# Tuning a nanobody against a firefly odorant-binding protein

A tryptophan at the end of a helix, with a phenylalanine close by, marks the site studied here on general odorant-binding protein 99a-like from Photinus pyralis. All structures and binding effects below are predicted by computation, and none has been measured.

Target sequence: MKNFILLSVVFCTSSAFRFIVNPLYAKSWDAMLDVHREECILESGVNRIEATTSVLTMNLPEDPQFKCFAKCVFQKWGFYDPITNSIDVDKITNSVMGVQKSVVEECFQQYINEVNQCEKVFSVVTCAISKLQSSLI

Starting nanobody: EVQLQESGGGLVQAGGSLRLSCAASGSISNVLYMGWYRQAPGKQREVVAVIFGGGSTVYVDSVKGRFTISRDNAKNTVYLQMNSLKPEDTAVYYCNVLRRASIPHPEWGKGTLVTVSS

Residues are numbered sequentially along each chain. Edits are always in the nanobody, and in each contact the residue being touched is the target's.

## 1. S56A and P104G

S56 in CDR2 grazes target K27, while P104 in CDR3 rests on W77, F79 and S95, with a backbone hydrogen bond to S95. What happens when both shrink?

The edits are predicted to be tolerated, and the starting design stays. A56 still grazes K27, and G104 loses the packing but keeps the hydrogen bond. New contacts elsewhere, such as L98 against target M32, may compensate.

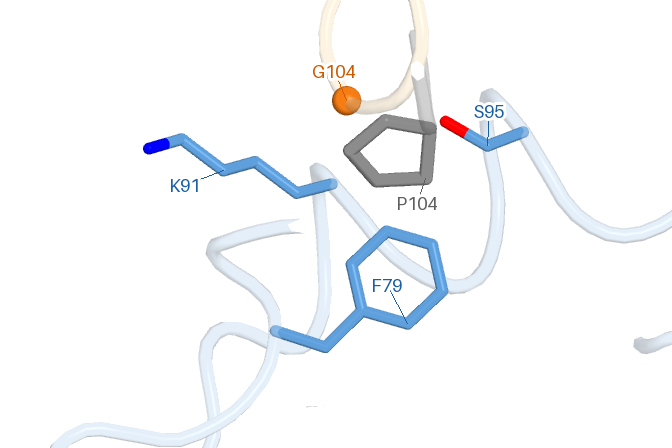
P104G beside target F79, K91 and S95, with the old side chain gray, the new residue orange and the target blue. Dashes in these pictures mark polar contacts in a single prediction; only those that persist from model to model count as bonds in the text.

## 2. L32F and P104L

L32 in CDR1 lies against target A31, and P104 against W77, F79 and S95. How do larger hydrophobic residues fare?

Predicted binding is far weaker. The mutant has no reliable placement, so contacts cannot show which edit is responsible.

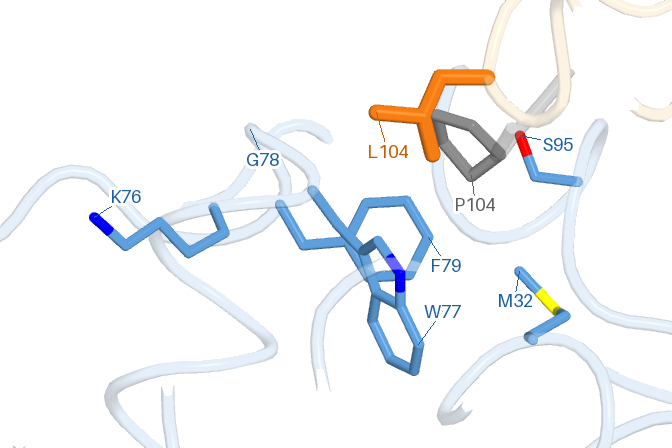
P104L with target W77, F79 and S95.

## 3. Y33V and P104V

Y33 in CDR1 touches target S28 and M97, and P104 meets the aromatic pair W77 and F79. What does valine at both positions do?

It is predicted to diminish binding sharply, leaving the pose uncertain. Valine may be too short to replace the tyrosine ring, though P104V could also contribute.

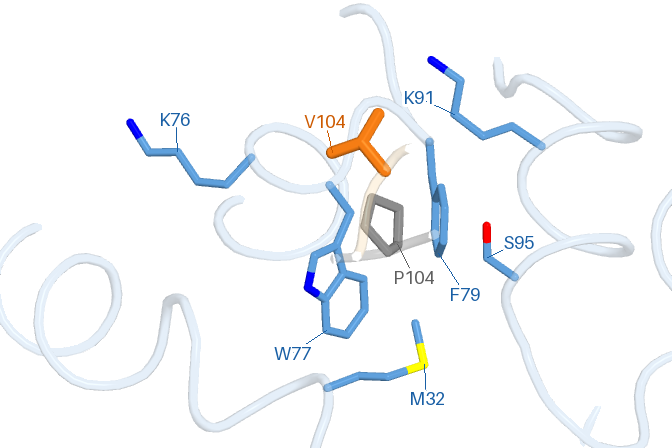
P104V near target M32, W77, F79 and S95.

## 4. F52R and Y59E

In CDR2, F52 sits on target K27 and S28, and the backbone of Y59 hydrogen-bonds to N22. What follows when both become charged?

Predicted binding is weaker, despite new hydrogen bonds elsewhere. R52 keeps only K27, placing like charges together, and E59 finds no lasting partner. Either could explain the decline, as could lost framework contacts with target L24 and M97.

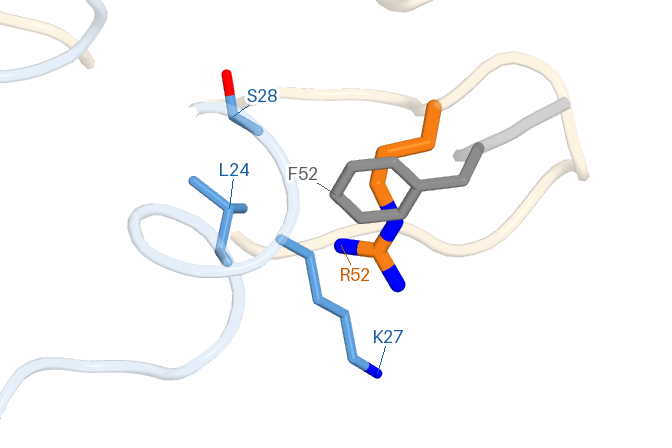
F52R with target L24, K27 and S28.

## 5. L32T and L98R

L32 contacts target A31, and L98 in CDR3 just reaches target M32. How do polar replacements perform?

They are predicted to be very damaging, and no dependable pose emerges. A charge may be poorly suited to the space beside methionine, but the two effects cannot be separated.

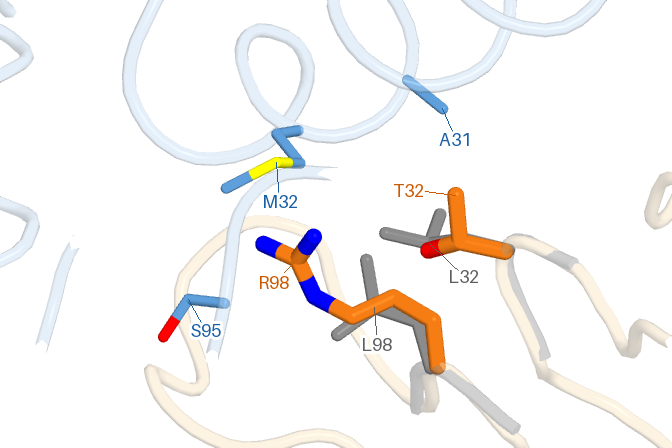
L98R and L32T laid onto the earlier pose, with target A31, M32 and S95.

## 6. S56Y and R100P

S56 skims target K27, and R100 in CDR3 forms a salt bridge with D34. What comes of a tyrosine and a proline here?

Predicted binding is essentially unchanged, and neither edit is kept. Y56 lies against K27 and P100 against V35, so added packing may offset the lost salt bridge.

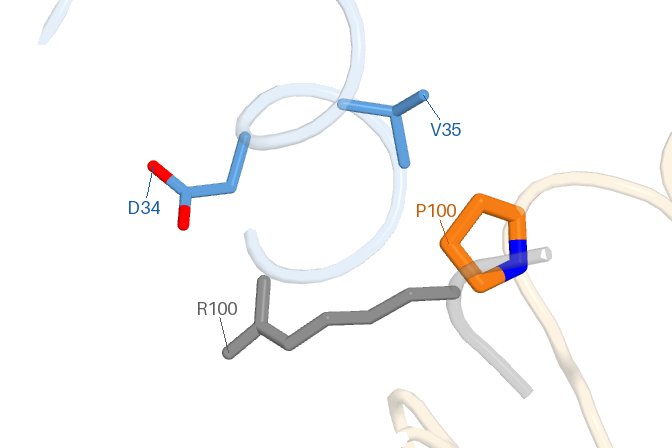
R100P beside target D34 and V35.

## 7. Y33G and F52I

Y33 and F52 share target S28, and reach M97 and K27 respectively. What if both rings go?

The edits are predicted to diminish binding greatly. No clear pose remains, plausibly because these rings supply much of the surface that meets the target helix.

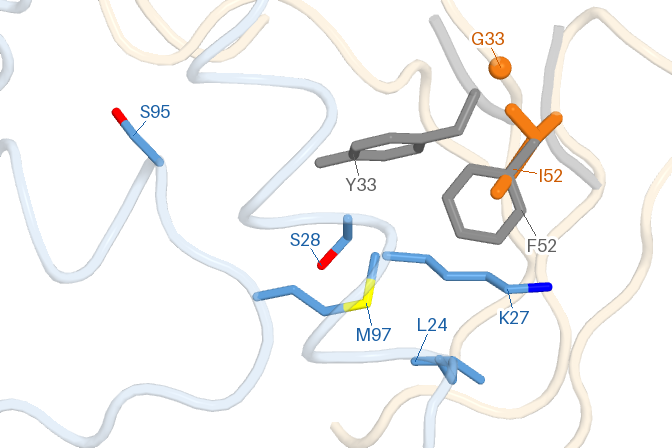
F52I and Y33G laid onto the earlier pose, with target K27, S28 and M97.

## 8. Y59R and P104F

Y59 bonds to target N22 through its backbone, and P104 engages W77, F79 and S95. How do arginine and phenylalanine compare?

Predicted binding is much weaker. R59 only brushes N22 and L24. F104 reaches W77, F79 and K91, but neither it nor P106 holds S95. That loss may contribute, as may removal of the tyrosine.

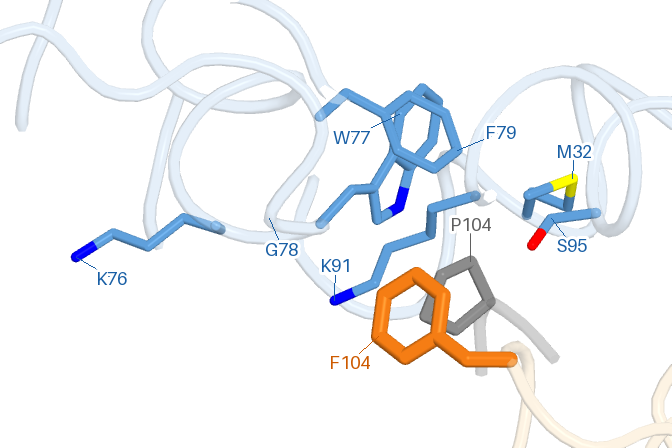
P104F among target W77, F79, K91 and S95.

## 9. V58F and P104R

V58 in CDR2 touches target P23, L24 and K27, while P104 covers W77, F79 and S95. What does enlarging both do?

It is predicted to boost binding, and this mutant becomes the best design so far. F58 rests on L24 and K27, R104 lies on W77 and G78, and framework Q44 gains a hydrogen bond to target Q100. Arginine often pairs well with tryptophan, though neither edit can be credited alone.

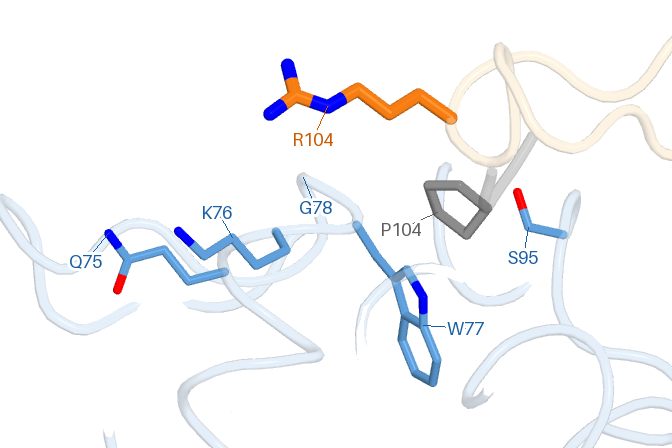
P104R with target K76, W77 and G78.

## 10. R100S and R104L

R100 now pairs with target D34 and touches V35, while R104 contacts W77 and G78. What happens without these arginines?

The pair is predicted to be damaging. S100 keeps only V35, L104 shifts to G78, F79 and K91, and Q44 loses its hydrogen bond. The missing salt bridge may matter more here than in mutant 6, where Y56 added packing.

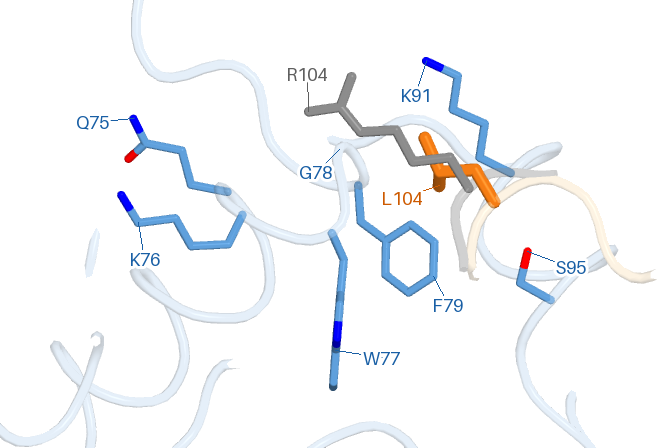
R104L with target W77, G78, F79 and K91.

## 11. F58A and R104L

F58 leans on target L24 and K27, and R104 on W77 and G78. How does the same leucine fare alongside an alanine at 58?

Predicted binding is stronger, making this the best design so far. A58 keeps L24 and L104 touches F79, while Y59 and D61 hydrogen-bond to target N22 and V47 regains target Y25. The small alanine may let this region settle closer. Since mutant 10 shares R104L, the partner edits appear to decide the difference.

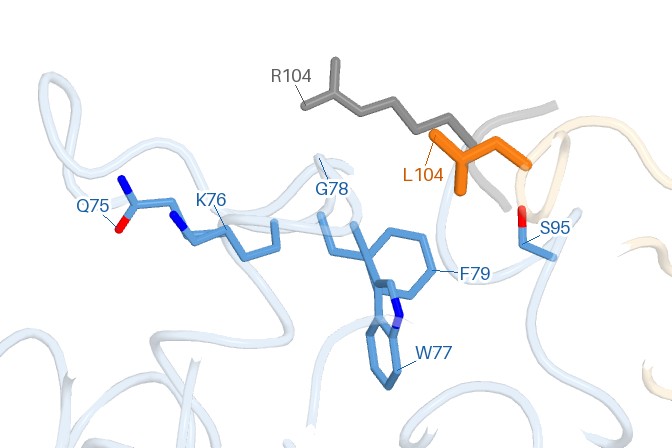
R104L near target W77, G78 and F79.

## 12. Y33F and A58I

Y33 meets target S28 and M97, and A58 meets L24. What results from removing a hydroxyl and adding a branched side chain?

The mutant's predicted binding is far weaker, with no trustworthy pose. The hydroxyl may matter, or isoleucine may fit poorly. Bulk at 58 alone is an unlikely cause, since phenylalanine is accommodated in mutant 9.

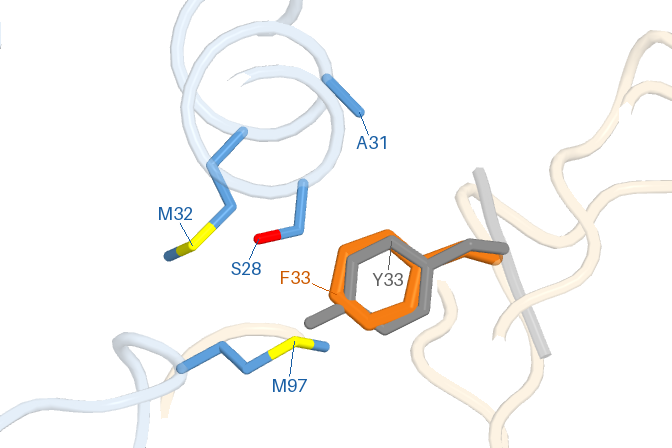
Y33F with target S28, A31, M32 and M97.

## 13. A58Y and Y59N

A58 touches target L24, and the Y59 backbone bonds to N22. What if the tyrosine moves back one position, with asparagine in its place?

This is predicted to be strongly damaging. Y58 reaches L24 and K27, but the bonds to N22 disappear, as does some packing on target Y25 and M97. Mutants 1, 6 and 9 lose the Y59 bond without penalty, so its side chain may be what counts, perhaps by supporting the local fold.

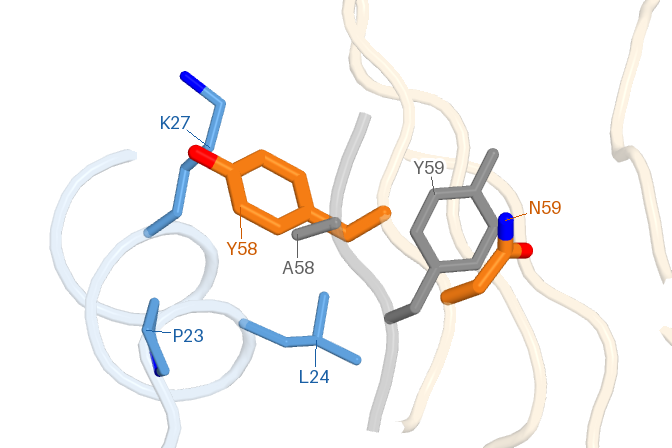
A58Y and Y59N beside target P23, L24 and K27.

## 14. V50I and L98W

V50 in CDR2 packs against target L24 and M97, and L98 lightly contacts M32. What does extra hydrophobic bulk bring?

It is predicted to diminish binding severely. The pose becomes uncertain, so crowding by either residue is only a guess.

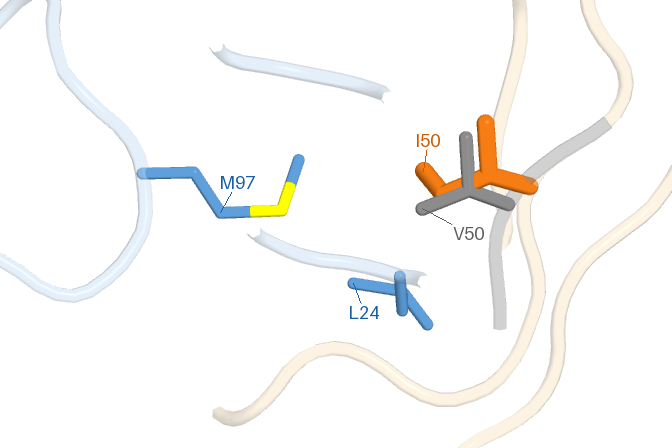
V50I with target L24 and M97.

## 15. L98G and P106Y

In CDR3, L98 and P106 make only glancing contact with target M32 and N94 respectively. What if one shrinks and the other grows?

Predicted binding is much weaker, and the nanobody finds no convincing placement. The faint original contacts do not explain this, but both edits could alter the loop's shape.

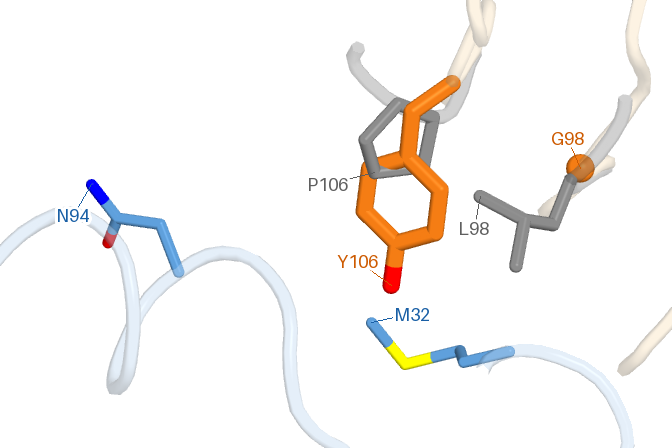
P106Y and L98G laid onto the earlier pose, with target M32 and N94.

## 16. L104P and P106Q

L104 touches target F79, and P106 hardly reaches N94. What do proline at 104 and glutamine at 106 do?

They are predicted to be advantageous, and both are kept. P104 nestles against M32, W77, F79 and S95 and restores its backbone bond to S95. Q106 touches S95 and hydrogen-bonds to its backbone, while S102 gains a backbone bond to target H36. Together the edits probably seat CDR3 more snugly.

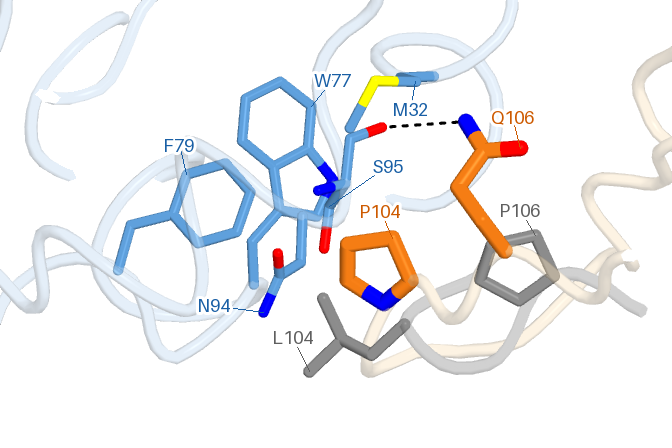
L104P and P106Q with target M32, W77, F79, N94 and S95.

## What the target wants

Mutant 16 is the best design overall. Its predicted binding is far stronger than the starting design's, although its only net edits are V58A and P106Q.

Final nanobody: EVQLQESGGGLVQAGGSLRLSCAASGSISNVLYMGWYRQAPGKQREVVAVIFGGGSTAYVDSVKGRFTISRDNAKNTVYLQMNSLKPEDTAVYYCNVLRRASIPHQEWGKGTLVTVSS

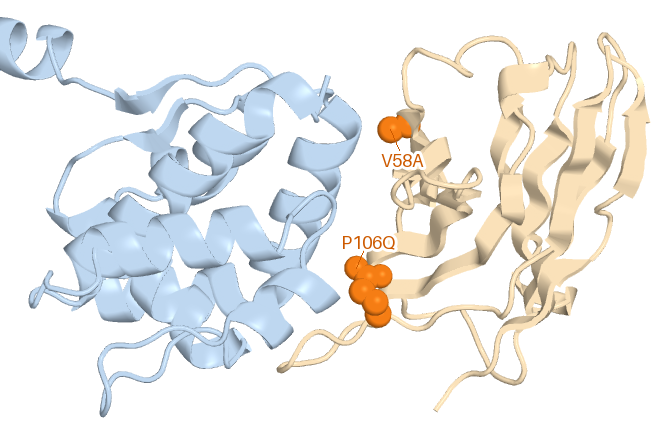
The final complex, with the target pale blue, the nanobody pale orange, and the V58A and P106Q side chains as orange spheres.

The predictions favor aromatic Y33 and F52 over target S28, and compact hydrophobic V47 and V50 against target L24 and M97, with Y37 also touching M97. Alanine suffices at nanobody position 58, next to a retained Y59.

In CDR3, they favor L98 by target M32, R100 paired with D34, P104 against W77 and F79, and a hydrogen-bonding glutamine at 106 beside S95. Position 104 can accept other residues, and the salt bridge appears replaceable in some settings.

Every mutant altering nanobody L32, Y33, V50, F52, Y59 or L98 has weaker predicted binding. Those edits all come in pairs, so individual blame is uncertain, but the predictions favor leaving these residues alone, and avoiding new charges or smaller side chains there.